Interviewer: The site on this cytochrome c from Rhizobium mixes exposed hydrophobic side chains with charged and polar ones, across helices and loops. How does a small helical binder cover the greasy parts while accommodating the charges?

The target is: MRLLQARLFLLLVIGVGSLADASFSGSDLVPLRKQDMKDISAAAKAISDMFLDPTTYDAKALSSAAQTISAKSGQTIIEHFSFEIPAAGSDAKANILEDRNRFARLADDLKAYADALGAAAQKNPGEMANDMRMKPGKPMSGGPFGTDVSAEMLGSIPAEHLFHLMLQTCKACHARFREKHQ

The starting minibinder is: DDDDEEFLELLMEGEEAFLKAPSPEEAEKKFKEIISESKNPKKFYKYYKRFFPYYIKNKEKYFKKI

A model of the two together, with the target as the first chain:
Amino acid sequence: MRLLQARLFLLLVIGVGSLADASFSGSDLVPLRKQDMKDISAAAKAISDMFLDPTTYDAKALSSAAQTISAKSGQTIIEHFSFEIPAAGSDAKANILEDRNRFARLADDLKAYADALGAAAQKNPGEMANDMRMKPGKPMSGGPFGTDVSAEMLGSIPAEHLFHLMLQTCKACHARFREKHQ
Amino acid sequence: DDDDEEFLELLMEGEEAFLKAPSPEEAEKKFKEIISESKNPKKFYKYYKRFFPYYIKNKEKYFKKI
Repeated sequence: MRLLQARLFLLLVIGVGSLADASFSGSDLVPLRKQDMKDISAAAKAISDMFLDPTTYDAKALSSAAQTISAKSGQTIIEHFSFEIPAAGSDAKANILEDRNRFARLADDLKAYADALGAAAQKNPGEMANDMRMKPGKPMSGGPFGTDVSAEMLGSIPAEHLFHLMLQTCKACHARFREKHQ
Repeated sequence: DDDDEEFLELLMEGEEAFLKAPSPEEAEKKFKEIISESKNPKKFYKYYKRFFPYYIKNKEKYFKKI
């Protein structure tokens, strides 16, 4: 009884481990990359909608959207685009593998802007505060290629301005590393 | 959602065209051209109207950073 049960548990553990490893190897990267971009896009649109109509602002919704972008940027996106490029069904250019420093910088900038938006949501649990709004006479500084900005420095930038910096980061990455659609 | 991706692509394209334009008048013209081909031009135009006055009022500060 014990020897037979131990062999059965060992076989189940081995089988489960092998199936889990197979689920994430090889050809799964293209669907994963596409789904991650769709999730980022939906989150970014949700944030845009709250700035377009501040009466719809919900701090938990902003925090959740920011976390989605953060989780799918930075090191995560760097690793997901580290091989199998170009690939069938993907618009990703092979220069991602050659220009890794620029790709990584843009991925890290995207994460930094998303994290700063999340922090702004934590500071503003109620209605959209006036200091979250982009101000007339305040330049849109700190582009994706221009500066290494600290979390403290990003925290002083209005959340609406941070969102537009994030969009510029998205555009810069797509312009450099993605094939244009027909 | 594919509509989400299209909206954000046109938004990014419009903001880039706005930031790179040599004048606010050329920025507005280019942005309106992009909007006119959108599947959801009313929503896109609402976003543009929210942000365009900030860019126009601060033309030199924004257009020097392109």

Designer: Its first helix lies across the target's K45, L167 and K171, while its third meets the target's L52, H164 and the loop around M134. All the structures and outcomes here are computed at the interface, not measured.

Interviewer: The first round pairs M12→F with L19→I, both in helix 1. What happens?

Designer: The result is a poorer predicted binder. M12 originally rests against the target's L167, C170 and K171, and L19 against its Q168. The variant has no reliable pose. A rigid ring may fit badly where flexible methionine sat, but either mutation could be responsible.

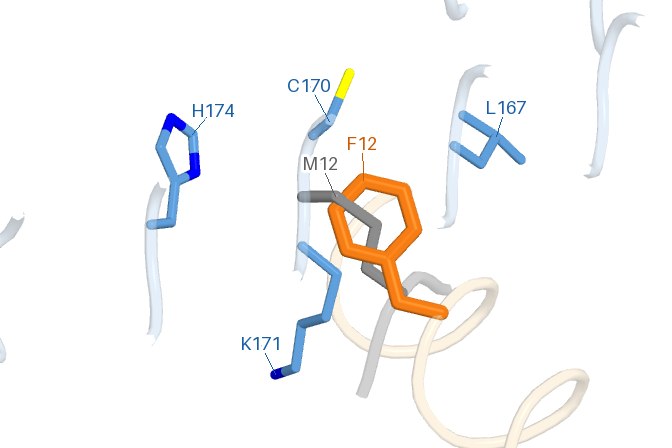
M12→F near the target's L167, C170, K171 and H174, with the old side chain gray, the new one orange and target residues blue. These views use one predicted model apiece and draw its polar contacts as dashes; the text goes by what most predictions agree on, which may be fewer bonds.

Interviewer: And M12→F with Y48→F?

Designer: Again a poorer predicted binder, without a trustworthy pose. The binder's Y48 has no lasting target contact to lose, so suspicion falls on the shared phenylalanine at 12.

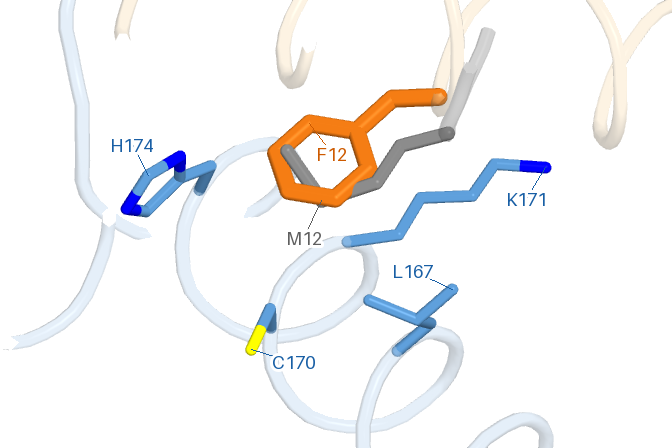
M12→F beside the target's L167, C170, K171 and H174.

Interviewer: What about E16→K with N58→D?

Designer: That makes a poorer predicted binder, and its placement is uncertain. E16 forms a salt bridge with the target's K171, so lysine would plausibly turn attraction into repulsion. N58 only grazes the target's loop at P136 to K138.

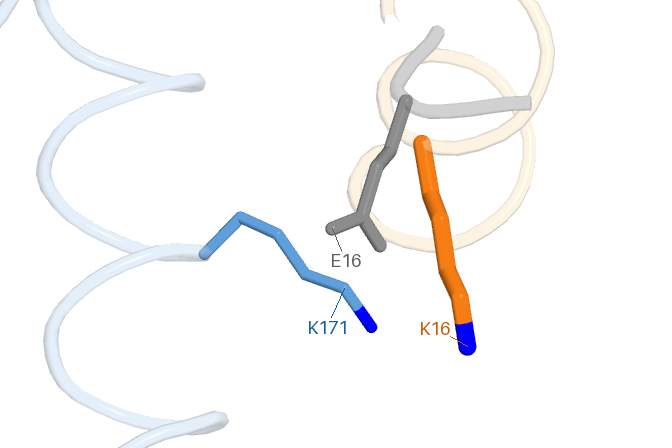
E16→K near the target's K171, with the variant overlaid on the earlier pose.

Interviewer: Next is M12→F with E16→Q.

Designer: This too is a poorer predicted binder with no dependable pose. Glutamine lacks the charge to pair with the target's K171. Phenylalanine at 12 keeps accompanying lost poses, though never as the sole mutation.

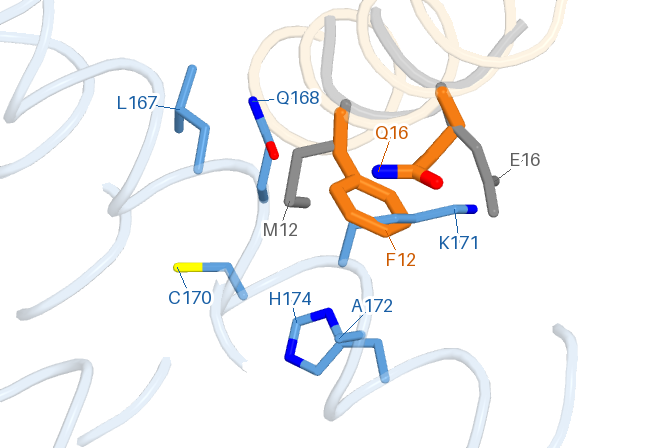
M12→F and E16→Q overlaid on the earlier pose, near the target's L167, C170, K171 and H174.

Interviewer: How does L8→I with F51→M fare?

Designer: It is a far better predicted binder and becomes the best design so far. I8 keeps leucine's contacts with the target's S41, A44 and K45, and M51, in helix 3, keeps phenylalanine's with M134 and H164. The binder shifts, however. Its D4 and E5 now lean on the target's S41 and K38, and its E15 gains a hydrogen bond to Q168. Meanwhile M12 leaves the target's L167, and Y47 loses L52 and its hydrogen bond to H164. The new shapes probably seat the helices better, but I can't divide the credit.

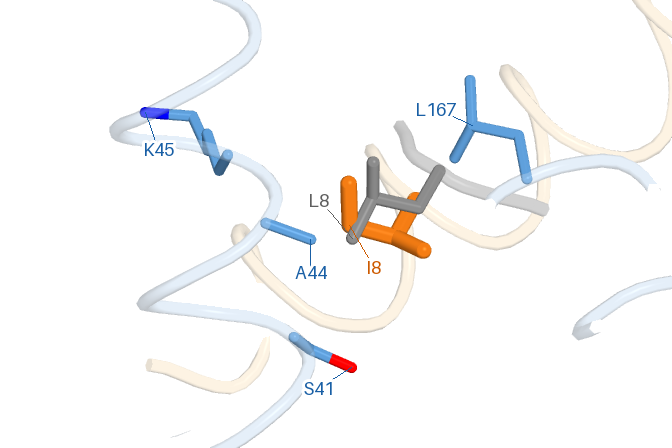
L8→I among the target's S41, A44, K45 and L167.

Interviewer: Building on that, D1→Q with K43→S?

Designer: We get a poorer predicted binder. Position 1 stays clear of the target. K43, in helix 3, forms a salt bridge with the target's D49, despite lying near its positive K45. Serine merely brushes the target's L52, and the lost bridge is the likely cost.

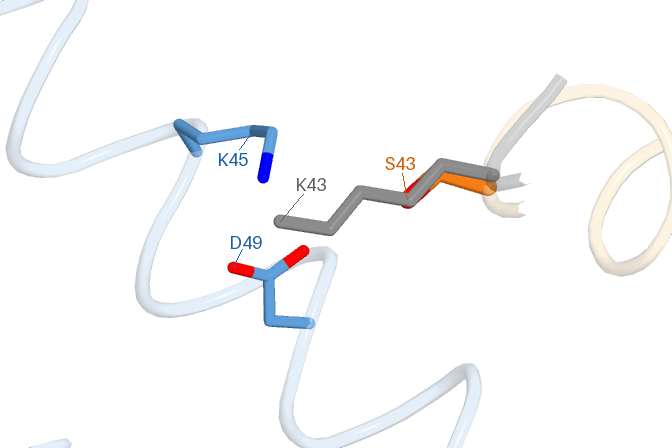
K43→S near the target's K45 and D49.

Interviewer: What comes of K46→E with I66→V?

Designer: A far poorer predicted binder. Residue 46 only skims the target's L52 either way, and the terminal residue 66 makes no stable contact, so their own contacts don't explain it. Elsewhere, the binder's D4 leaves the target's S41, and its Y54 loses a hydrogen bond to the target's M134 backbone.

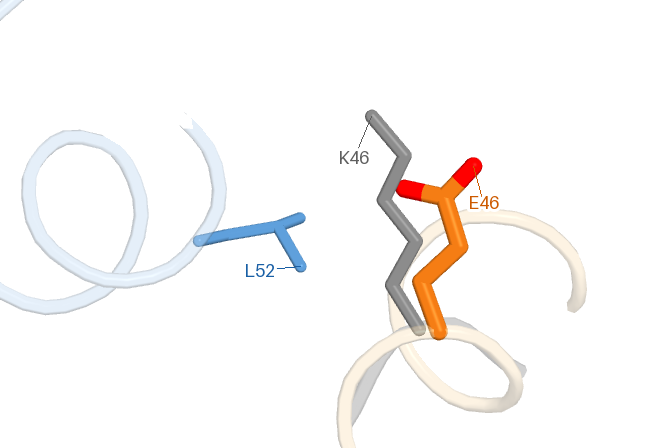
K46→E beside the target's L52.

Interviewer: Suppose we combine E15→M and K43→E.

Designer: That is a far poorer predicted binder. E15, in helix 1, hydrogen-bonds to the target's H164 and Q168. Methionine lies against both, and L167, but loses those bonds. E43 pairs with the target's K45 while approaching the negative D49, and Y54 loses its backbone bond. Any of these could contribute.

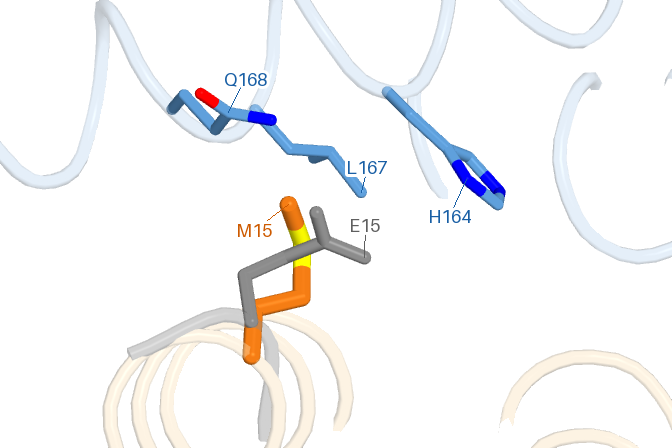
E15→M against the target's H164, L167 and Q168.

Interviewer: And Y54→Q with F63→L?

Designer: The pair gives a far poorer predicted binder. Y54, in helix 3, covers the target's M134, K135 and P136 and bonds to the M134 backbone. Glutamine hardly reaches G137 and P139 on that loop, and the pose moves. The tyrosine probably anchors this end, though F63, which has no regular target contact, could support the fold.

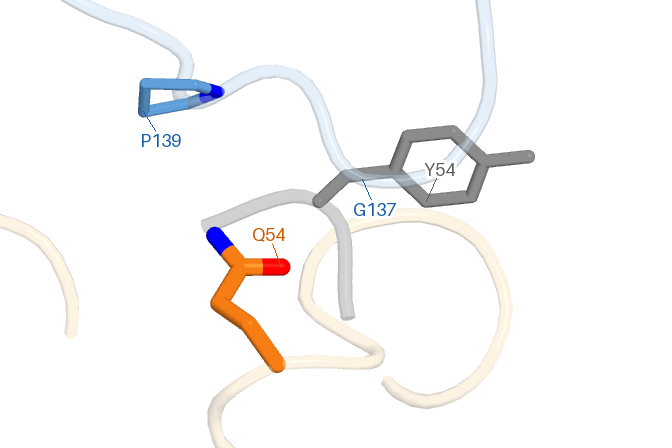
Y54→Q near the target's G137 and P139, with the old binder overlaid on the new pose.

Interviewer: Now D1→S with M12→L.

Designer: This is a better predicted binder, so both mutations carry forward. M12 currently touches the target's C170, K171 and H174. Leucine gives up H174 and regains L167. Its compact, branched shape may suit this hydrophobic patch better than methionine or phenylalanine. Position 1 still makes no lasting contact, so leucine is the likelier cause, although it isn't tested alone.

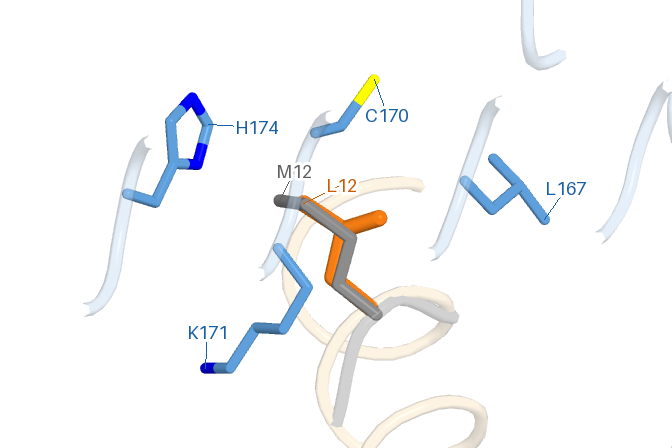
M12→L among the target's L167, C170, K171 and H174.

Interviewer: What does I8→E with E15→F do?

Designer: It yields a far poorer predicted binder, with no credible pose. Glutamate puts a charge where I8 nestles against the target's S41, A44 and K45. Phenylalanine adds bulk and cannot replace E15's bonds to the target's H164 and Q168. Either mismatch might be enough.

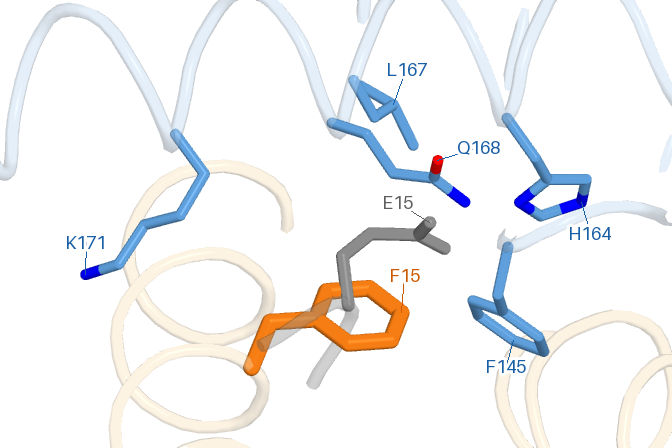
E15→F overlaid on the earlier pose, near the target's H164, L167 and Q168.

Interviewer: How about D2→E with E15→M?

Designer: Here we have a far poorer predicted binder. D2's salt bridge to the target's K38 fades to a glancing contact. M15 touches the target's L167 and Q168 but loses H164 and the hydrogen bonds. These repeated setbacks suggest that position 15 needs a hydrogen-bond acceptor, though another mutation always accompanies it.

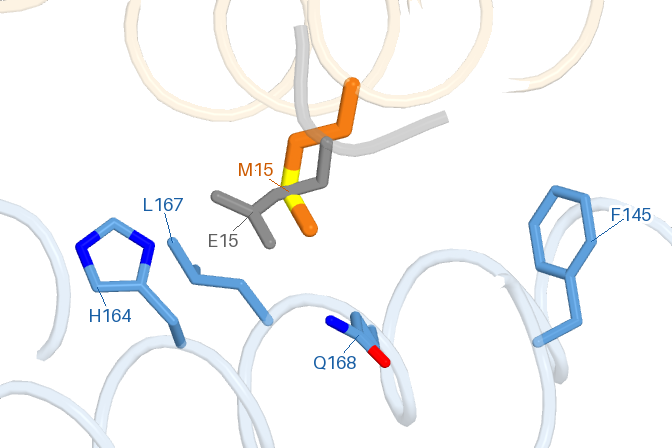
E15→M near the target's F145, H164, L167 and Q168.

Interviewer: Then K43→E with Y54→L?

Designer: The variant is a poorer predicted binder. E43 again attracts the target's K45 and opposes its D49. Leucine still covers the target's M134, K135 and P136, but has no hydroxyl for the backbone bond. The pose shifts, and E15 loses its bond to the target's Q168. Hydrophobic contact may do only part of tyrosine's job.

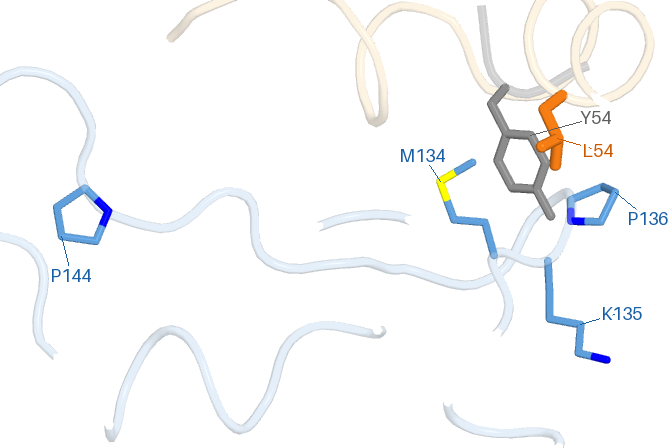
Y54→L against the target's M134, K135 and P136.

Interviewer: What follows from F7→L with K61→N?

Designer: A far poorer predicted binder. In helix 1, leucine still meets the target's K45 as F7 does, and residue 61 has no consistent contact either way. The binder's L11 does lose the target's L167. Perhaps the ring helps position the helix, but the contacts say little about so large a drop.

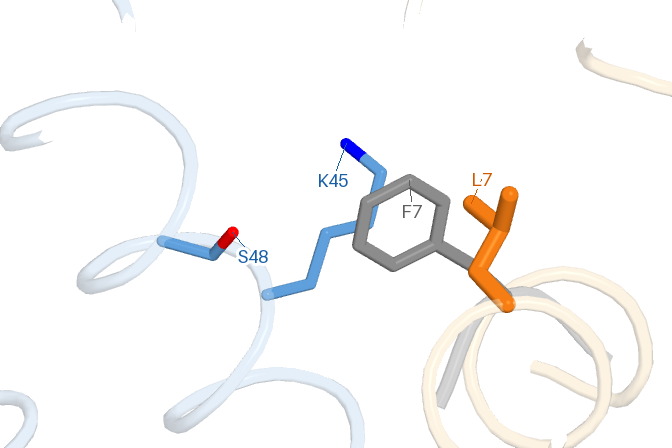
F7→L beside the target's K45 and S48.

Interviewer: And R50→Q with K57→R, both in helix 3?

Designer: Together they make a far poorer predicted binder. Although close to the target's R133, R50 forms a salt bridge with its E160 and a hydrogen bond to its M134 backbone. Shorter, neutral glutamine keeps neither, just grazing the target's L52. Residue 57 loses only a faint touch on the target's G137. The binder shifts, and K43 and Y54 lose their polar links too, suggesting that R50 helps hold this helix in place.

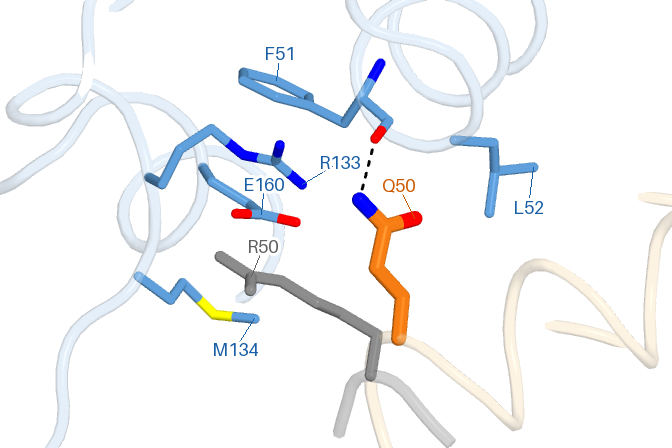
R50→Q near the target's L52, R133, M134 and E160.

Interviewer: What about K43→N with Y54→G?

Designer: That is a far poorer predicted binder, and no pose is convincing. Asparagine cannot form a salt bridge with the target's D49. Glycine removes the whole side chain covering the target's M134 loop and may also loosen the binder's helix.

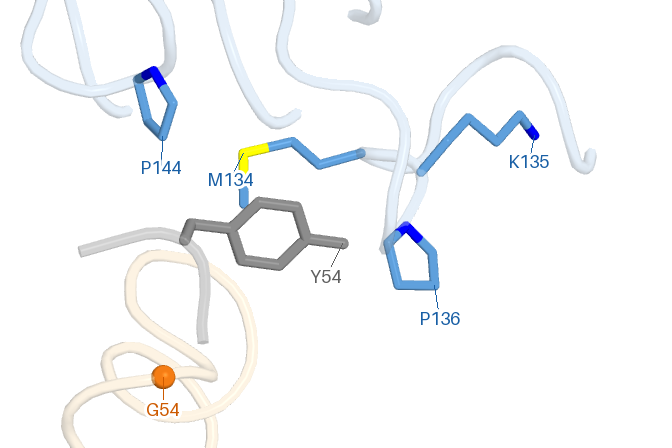
Y54→G overlaid on the earlier pose, near the target's M134, K135 and P136.

Interviewer: And L19→E with Y62→F?

Designer: It is about as good a predicted binder, and the best design so far stays. L19 lies against the target's F145 and Q168, whereas glutamate pairs with its K171. The binder's E16 loses its own bridge to that lysine, so the changes may roughly cancel. In this pose, neither residue at 62 holds a target contact.

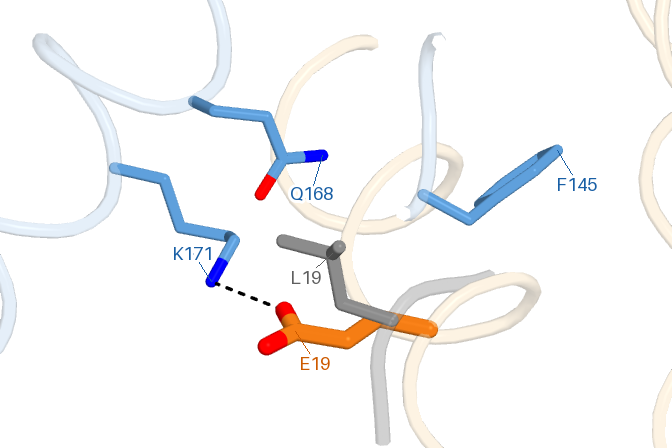
L19→E near the target's F145, Q168 and K171.

Interviewer: Which design comes out best overall?

Designer: The one carrying D1→S, L8→I, M12→L and F51→M. It is a far better predicted binder than the start, with a confidently modelled interface.

Its sequence is: SDDDEEFIELLLEGEEAFLKAPSPEEAEKKFKEIISESKNPKKFYKYYKRMFPYYIKNKEKYFKKI

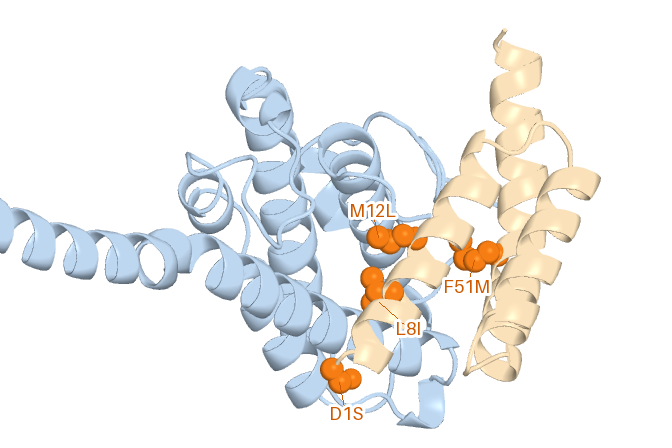
The final complex, with the target pale blue, the binder pale orange and side chains that differ from the start as orange spheres.

Interviewer: So what does this target want from a binder?

Designer: The mutations come in pairs, so single preferences are inferences. On helix 1, the predictions favor phenylalanine at 7 and isoleucine at 8 against the target's K45, and leucine at 12 against its L167 and C170. They favor glutamate at 15 for the target's H164 and Q168, and an acid within reach of its K171. Position 19 seems more tolerant.

On helix 3, they favor lysine at 43 for the target's D49, arginine at 50 for its E160, methionine at 51 against its M134 and H164, and tyrosine at 54 to cover the M134 loop and bond to its backbone. They disfavor a ring at 12, a charge at 8, hydrophobic residues at 15, lysine at 16, and giving up the positive charges at 43 and 50 or the tyrosine at 54.